The target is an HPt domain-containing protein from an Alphaproteobacteria bacterium.

Target sequence: MAAESEALQLIADEFVNSLPERMTAIEMAFDTLAKAPSEADLLNDFYHKVHNLAGSSGTFGFSQFSEIARKILNFLEPSIKGLSPLTDDVIRIVDPVLQELILESRAPVQLEGWL

Starting minibinder sequence: EDELFEELEEESSDEERPFVRFFRRVRRSYENPDEDFSRDFRGDLKRMVRLFLNGPSISRAFRRLIRAFLRLIIDDDKFIERILRKFDRLKRRQ

Predicted starting complex, target first:
């Protein structure tokens, strides 16, 4: 039990240590996308980065952080599915959610009992 | 990739093959992510940790399986290698 819990906590700790670099990459991808919102490759790049973050953070016990990331994915979903073009309105909506995500990334809350 | 898991099954012992098939199913689920974004890898991760700590000596095939599984959760080789080094140290202390 102690060793299993320690192994799981090692993963969570290493994930938190990796967040500054990940958030920098995500913020750069967002800034690039915001300048050229019609570029499908830029949208896919930003979406993939946020999707990977949402999945991994949720898996490692950071449910609130993961849910903030999922809000971003939800706003992008129509454009990812090809149902509508990505608009400046959507970019303006996503921007404050991304700022909330960056803020939470500095001290993300891990679920009690995740171990 | 199917080629990786076929190689792993060929190199794996009878005791290791159920682990290979388990992770292969997890990989297929992730690669075909339909509408189910919420797949709960937490349970799969806990199972992987338990198998690593309590299972047989870490064979080359089993280590490759662990790496492939972690890559499904987080696509970052540097992160994965740091985790594996910490797991190695933890297992040695048992």
């Amino acid at each position: 039990m102690a060793a299993e819990s320690e192994a799981l906590q090692l993963i969570a700790d290493e994930f938190v240590n990796s967040l500054p670099e990940r958030m920098t990459a995500i913020e750069m991808a967002f800034d690039t996308l915001a300048k050229a919102p019609s570029e499908a490759d830029l949208l896919n790049d930003f979406y993939h980065k946020v999707h990977n973050l949402a999945g991994s953070s949720g898996t490692f016990g950071f449910s609130q952080f993961s849910e903030i990331a999922r809000k971003i994915l939800n706003f992008l979903e129509p454009s990812i599915k090809g149902l509508s073009p990505l608009t400046d309105d959507v970019i303006r909506i996503v921007d404050p959610v991304l700022q909330e995500l960056i803020l939470e990334s500095r001290a993300p809350v891990q679920l009690e009992g995740w171990l | 990739e199917d080629e990786l898991f076929e190689e792993l099954e060929e190199e794996s012992s009878d005791e290791e093959r159920p682990f290979v098939r388990f992770f292969r199913r997890v990989r297929r689920s992730y690669e075909n992510p339909d509408e189910d974004f919420s797949r709960d890898f937490r349970g799969d991760l806990k199972r992987m940790v338990r198998l690593f700590l309590n299972g047989p000596s870490i064979s080359r095939a089993f280590r490759r399986l662990i790496r492939a599984f972690l890559r499904l959760i987080i696509d970052d080789d540097k992160f994965i290698e740091r985790i594996l080094r910490k797991f190695d140290r933890l297992k040695r202390r048992q």

All structures and binding effects here are computed rather than measured, and they may be mistaken.

The first variant swaps the binder's Phe79 to Leu, and predicted binding is weaker. The ring in helix 5 lies against the target's Glu14 and Ser18, whereas leucine reaches only Glu14, and the binder's Ile74 also lets go of target Phe15. A smaller side chain probably covers too little of this helix surface. The starting design remains the incumbent.

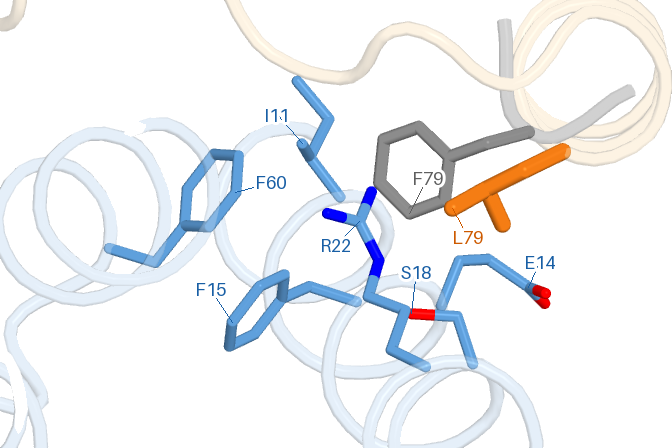
Phe79 to Leu near target Glu14, Phe15 and Ser18, with the old side chain gray, the new one orange and target residues blue. The close-ups each come from a single predicted structure, whose polar contacts are dashed; a bond that most other predictions lack is treated as absent in the text.

With Ile83 to Thr and Leu90 to Gln, both in helix 5, the binder is predicted to bind far less tightly. Threonine only grazes target Ile11 and Glu14, where isoleucine packs, and glutamine leaves target Glu6 and Ala7 for Leu10. Both swaps make a nonpolar contact polar, a likely cost, though their shares cannot be separated. Neither is kept.

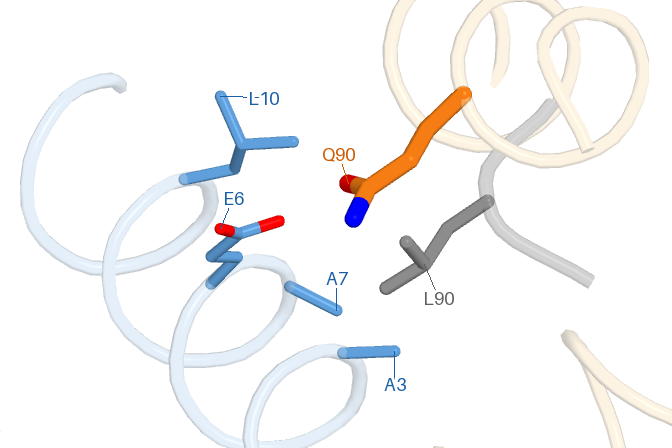
Leu90 to Gln, with target Ala3, Glu6, Ala7 and Leu10.

The computed effect of Phe87 to Met is an improvement. Phenylalanine in helix 5 packs against target Ala7 and Ile11, while methionine only brushes Leu10 and Ile11, and the binder's Ile83 gains contact with Leu10. The contacts do not readily explain the gain, although a flexible chain may let its neighbors settle. This variant becomes the incumbent.

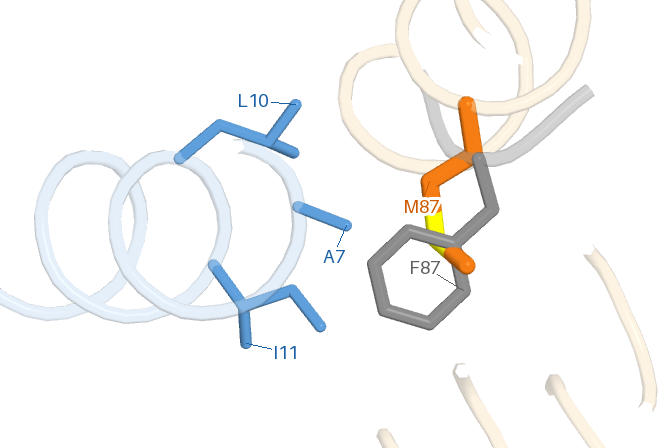
Phe87 to Met, with target Ala7, Leu10 and Ile11.

Engineered into the incumbent's helix 3, Val49 to Tyr and Leu53 to Ile greatly loosen predicted binding. Val49 sits against target Glu4, Ala7 and Leu8, and Leu53 against Ala3 and Glu4. The variant has no reliable placement, so its contacts are unknown. Tyrosine may be too bulky here, but either swap could be responsible, and both are dropped.

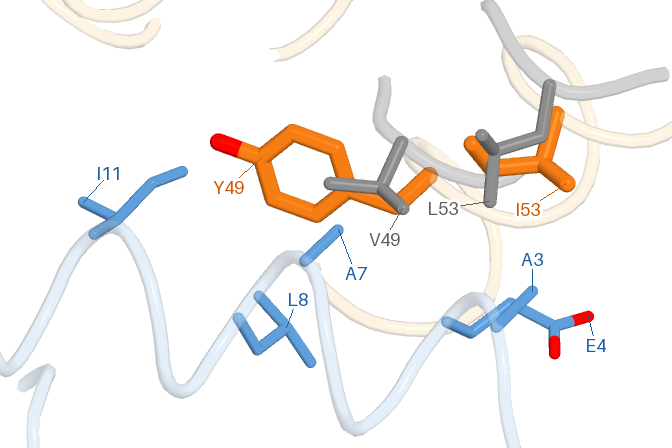
Val49 to Tyr and Leu53 to Ile, with target Ala3, Glu4, Ala7 and Leu8.

Binding after Ile74 to Leu and Asp76 to His, both in the loop before helix 5, is predicted to be weaker. Leucine keeps target Phe15 and adds Glu14, while histidine replaces an acid close to target Glu21 with a hydrogen bond to it. Both changes look favorable, and only the binder's Val49 loses a contact, with Ala7, so the decline is largely unexplained. The incumbent stands.

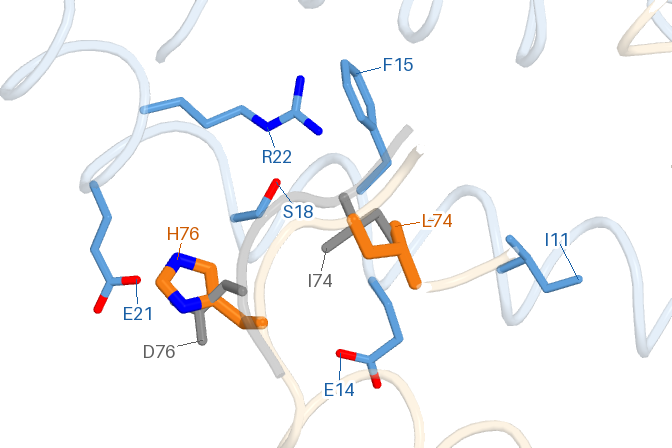
Ile74 to Leu and Asp76 to His, with target Glu14, Phe15 and Glu21.

With Leu53 to Glu and Ile83 to Val, the modelled binder holds the target less tightly. Glutamate gains hydrogen bonds to the backbone of target Glu4 and Ala7, but brings its negative charge close to that of Glu4. Valine keeps target Glu14 and loses Leu10 and Ile11, and the whole binder shifts. Repulsion and lost hydrophobic packing could both contribute, and the pair is set aside.

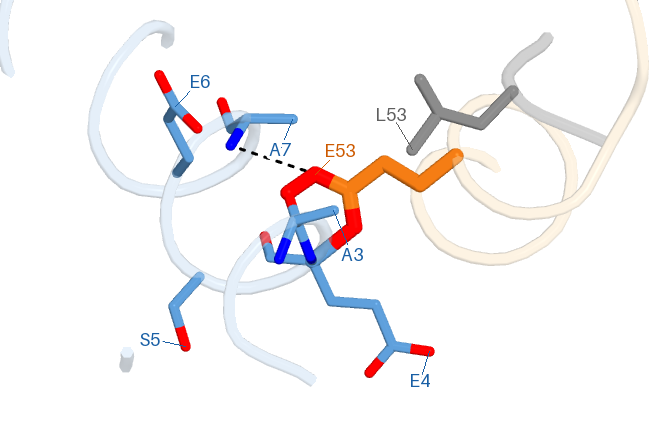
Leu53 to Glu, with target Ala3, Glu4 and Ala7.

The predicted effect of Tyr30 to Glu and Phe37 to Ile is roughly neutral. Tyr30, in helix 2, hydrogen-bonds to target Asn52, and Phe37, in helix 3, rests on Gly55. Neither replacement keeps a lasting contact, but the binder shifts and its Ile73 and Ile74 find new packing. That may offset the losses, or the original contacts may matter little. The incumbent is unchanged.

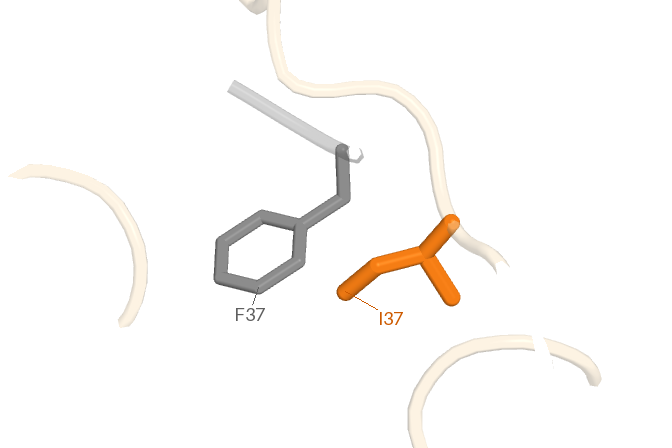
Phe37 to Ile, with the old binder laid onto the new pose and no target residue near enough to draw.

Introduced into helix 3, Lys46 to Arg more or less preserves predicted binding. Arginine retains lysine's packing on target Leu8 and adds a salt bridge to Glu4 and a hydrogen bond to the backbone of Leu115. Such polar bonds compete with water, which may be why they bring no clear gain. Lysine stays.

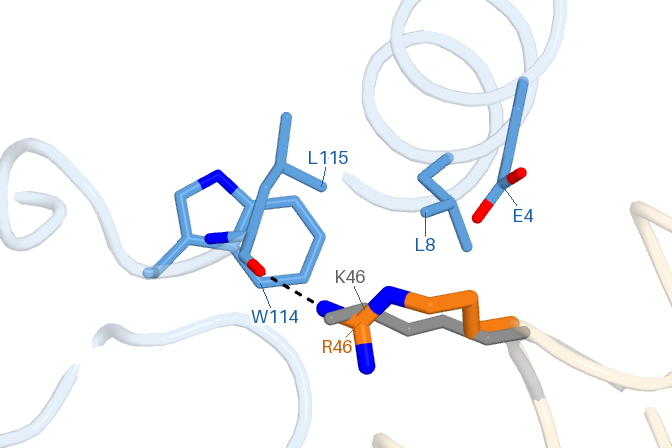
Lys46 to Arg, with target Glu4, Leu8, Trp114 and Leu115.

Binding after Phe79 to Glu is computed to be weaker. In the incumbent, the ring spans target Glu14, Asn17 and Ser18. Glutamate touches only Glu14, placing one acid beside another. As with leucine, lost coverage is a likely cause, now compounded by repulsion, and the swap is discarded.

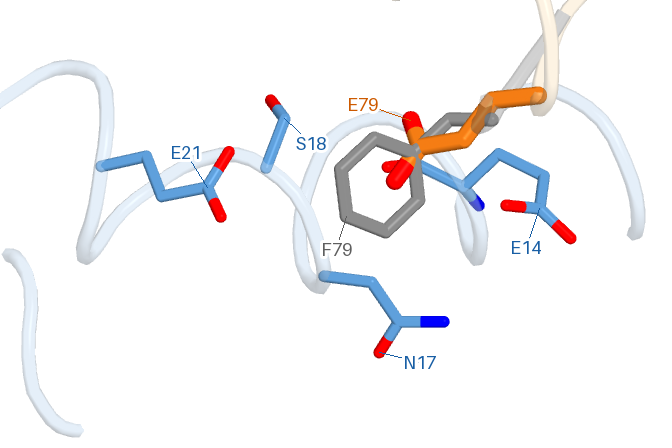
Phe79 to Glu, with target Glu14, Asn17, Ser18 and Glu21.

With Val49 to His, the binder is expected to bind far less tightly. Valine fits against target Glu4, Ala7 and Leu8, whereas the histidine variant cannot be placed with confidence. This swap comes alone, and together with the earlier tyrosine it suggests that the site has little room for a ring. Valine is retained.

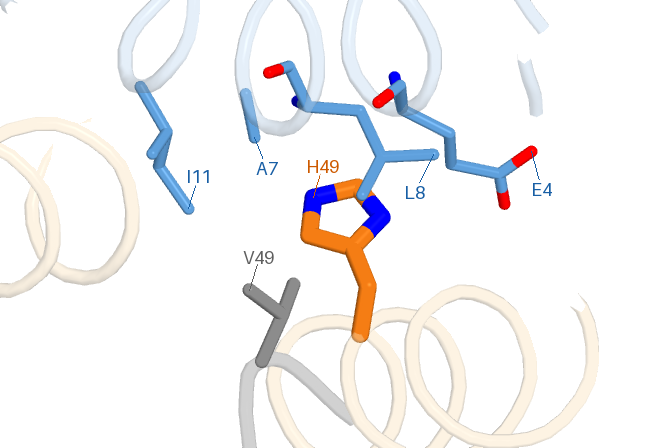
Val49 to His, with target Glu4, Ala7, Leu8 and Ile11.

The effect of Leu90 to Phe on predicted binding is a reduction. Both side chains contact target Ala3, Glu6 and Ala7, but with phenylalanine the binder shifts. Its Val49 loses Ala7, and the backbone of its Ile73 loses a hydrogen bond to target Arg22, although other contacts form. The larger ring may disturb how the helices sit together. The incumbent holds.

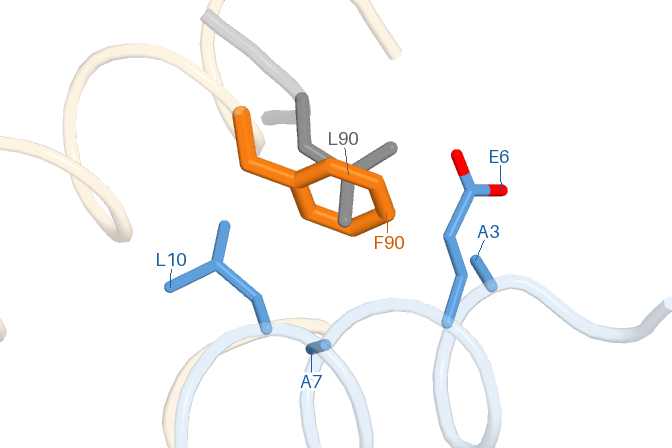
Leu90 to Phe, with target Ala3, Glu6, Ala7 and Leu10.

Built into the incumbent, Ser38 to Glu and Leu90 to Ile tighten predicted binding. Glutamate in helix 3 keeps serine's contact with target Gly58 and adds a salt bridge to Arg70. Isoleucine covers the same target residues as leucine, and the binder's Met87 now packs against Leu10. The charge pair and a subtly different fit are both plausible causes, but neither swap is tested alone. Both are carried forward in the new incumbent.

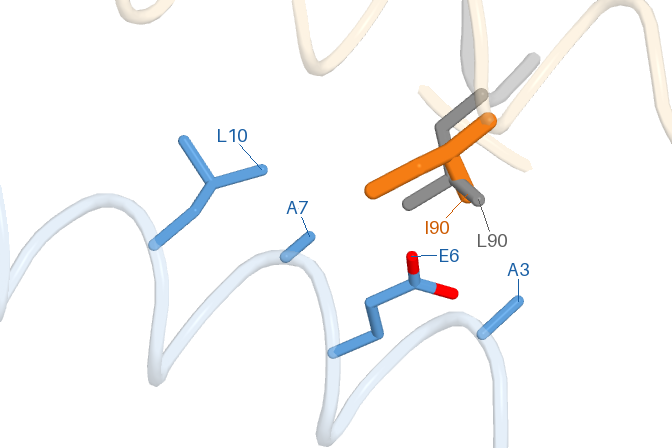
Leu90 to Ile, with target Ala3, Glu6, Ala7 and Leu10.

Binding after Ile74 to Val is modelled as weaker. Isoleucine in this loop reaches target Glu14 and Phe15, while valine, one carbon smaller, keeps only Phe15. The binder's Ile73 also loses Ser56 and its Met87 loses Ile11. Gains elsewhere apparently do not make up for this looser packing, and isoleucine stays.

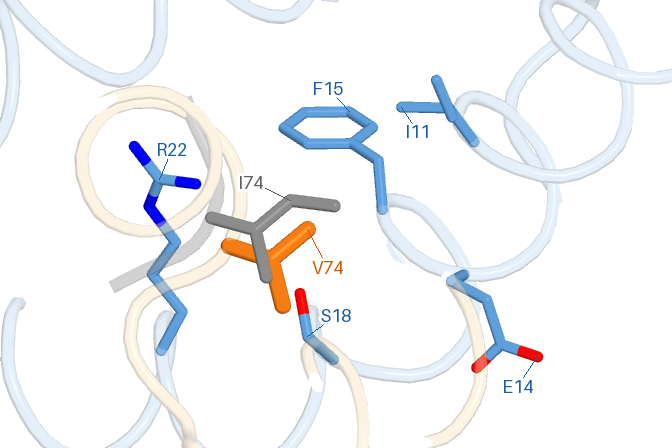
Ile74 to Val, with target Ile11, Glu14 and Phe15.

With Glu38 to Pro and Arg82 to Pro, the binder is predicted to bind less tightly. Glu38 pairs with target Arg70, and Arg82, in helix 5, with target Glu14. Neither proline holds a stable contact, so both salt bridges disappear. Proline also lacks the backbone hydrogen that helices rely on, so distortion may add to the cost. Neither swap is adopted.

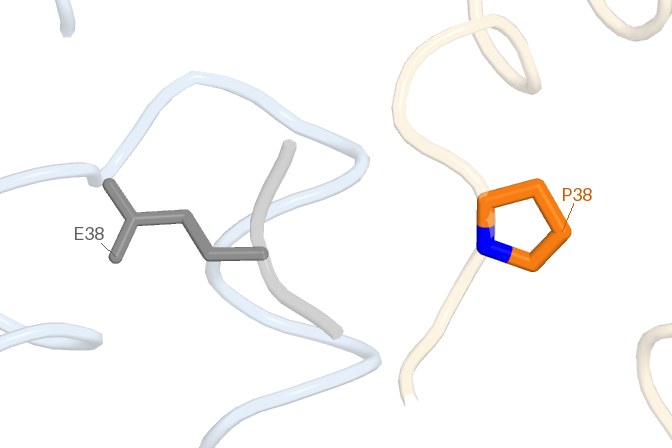
Glu38 to Pro, with the old binder laid onto the new pose and no target residue within drawing range.

The computed effect of Arg93 to Tyr is about neutral. Arginine at the end of helix 5 forms a salt bridge with target Glu6, while tyrosine finds no steady partner, and the binder's Gln94 loses Ala3. These contacts at the edge of the interface seem to contribute little. The incumbent keeps its arginine.

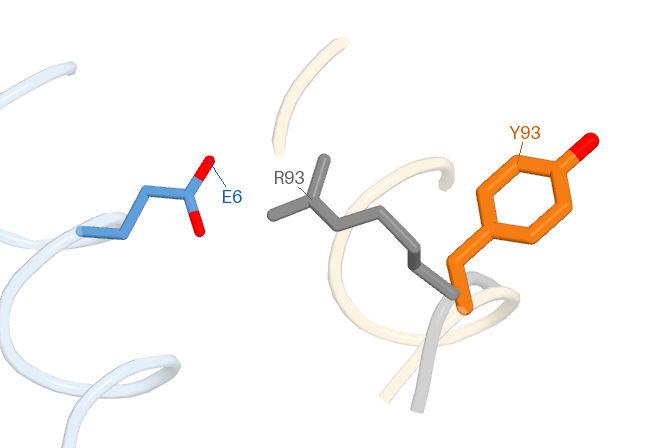
Arg93 to Tyr, with target Glu6.

Placed in the incumbent, Ser29 to Gly and Phe79 to Arg loosen predicted binding. Position 29, in helix 2, has no lasting target contact either way. Arginine still touches target Asn17 and Ser18 and forms salt bridges with Glu14 and Glu21, but the binder's Lys78 loses its own bridge to Glu21. Charge pairs may be a poor substitute for the ring, or glycine may destabilize its helix. Both swaps are dropped.

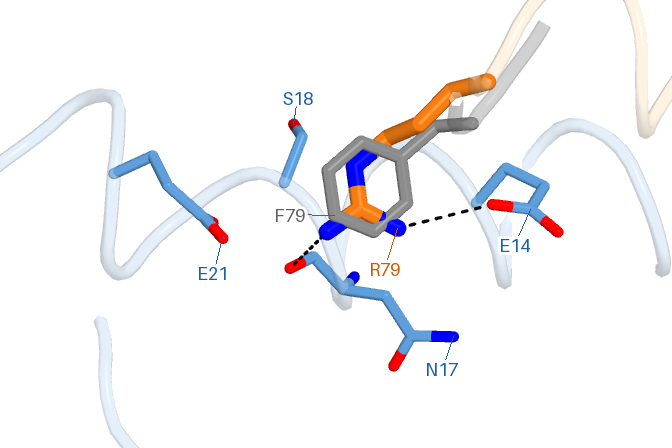
Phe79 to Arg, with target Glu14, Asn17, Ser18 and Glu21.

Predicted binding after Phe79 to Tyr is about the same. Tyrosine preserves the packing on target Glu14, Asn17 and Ser18 and adds hydrogen bonds to Glu21 and the Asn17 backbone. Of the replacements tried here, only this aromatic one holds level, suggesting that the ring matters more than added polar bonds. Phenylalanine remains.

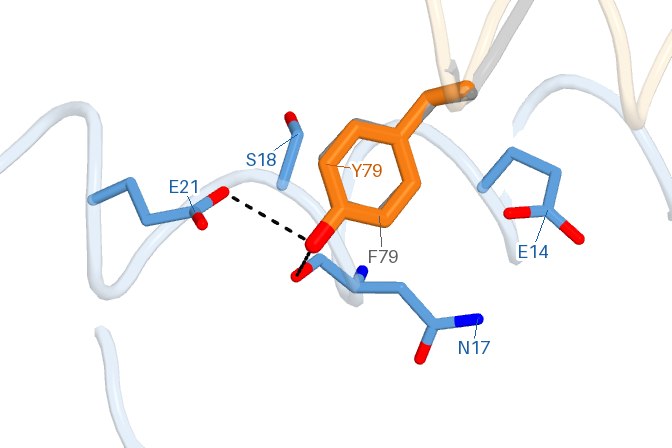
Phe79 to Tyr, with target Glu14, Asn17, Ser18 and Glu21.

With Arg50 to Asn and Ile83 to Trp, the modelled binder attaches less tightly. Asparagine in helix 3 reduces a salt bridge with target Glu4 to a hydrogen bond. Tryptophan keeps target Leu10 and Ile11 but trades Glu14 for packing and a backbone hydrogen bond at Ala7. The lost charge pair or the added bulk could explain the decline, and the incumbent stays.

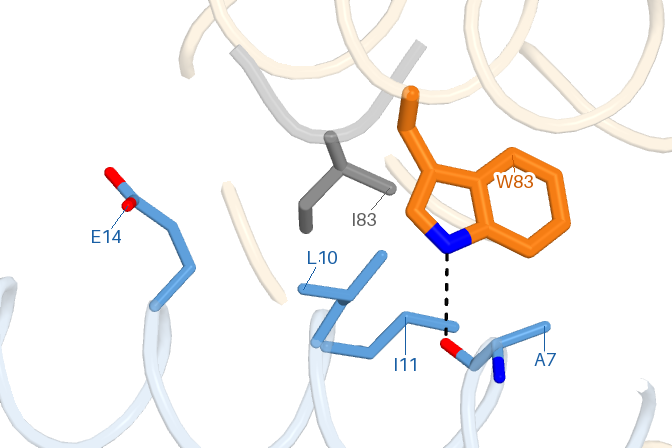
Ile83 to Trp, with target Ala7, Leu10, Ile11 and Glu14.

The predicted effect of Leu45 to Arg and Arg82 to His is a large reduction. Leu45, in helix 3, nestles against target Leu8 and Phe60, and Arg82 pairs with target Glu14. No dependable binding arrangement emerges for the variant. Forcing a charge into a hydrophobic patch is a likely cause, since the earlier variant lacking Arg82 suffers less, but neither swap is isolated. Both are discarded.

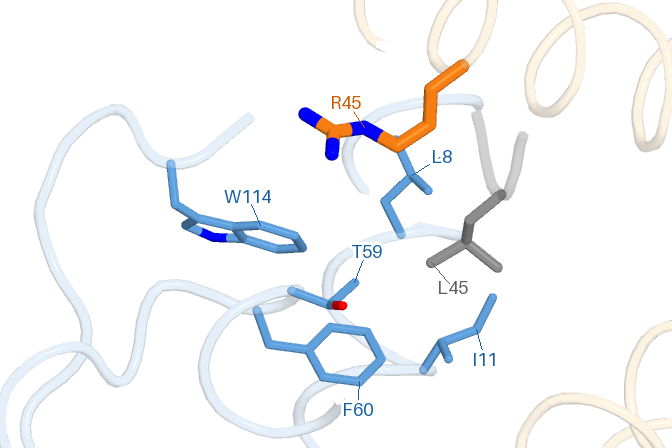
Leu45 to Arg, with the variant laid onto the earlier design's pose beside target Leu8, Ile11 and Phe60.

The best design overall carries Phe87 to Met, Ser38 to Glu and Leu90 to Ile. It is predicted to bind far better than the starting design, and its interface is modelled with confidence.

Final sequence: EDELFEELEEESSDEERPFVRFFRRVRRSYENPDEDFERDFRGDLKRMVRLFLNGPSISRAFRRLIRAFLRLIIDDDKFIERILRKMDRIKRRQ

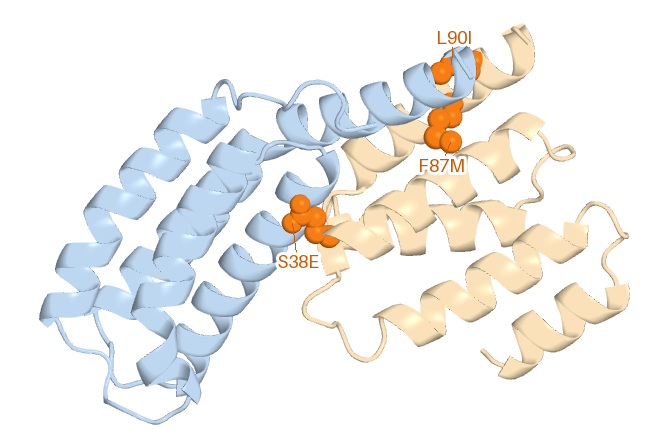
The whole final complex, with the target pale blue, the binder pale orange and side chains that differ from the start as orange spheres.

The predictions favor a binder that lays well-fitted nonpolar side chains along the target's first helix, from Ala3 to Ser18. In the binder's helix 3, that means a compact valine at 49 and leucine at 45, against target Leu8 and Phe60. In helix 5, they favor an aromatic ring at 79, methionine over phenylalanine at 87, and medium-sized aliphatic residues at 83 and 90. Isoleucine is preferred to valine at loop position 74, against target Phe15.

Around this core, the best design pairs Glu38 with target Arg70, Arg50 with Glu4, and Arg82 with Glu14, though none of these pairs is tested alone. An extra salt bridge at 46 adds little, and the one at 93 seems dispensable. The predictions argue against rings at 49 and 90 and acids facing the target's glutamates. With less certainty, because those swaps come in pairs, they also disfavor polar or charged residues in the hydrophobic contacts, smaller or much larger residues at 83, and proline in the helices.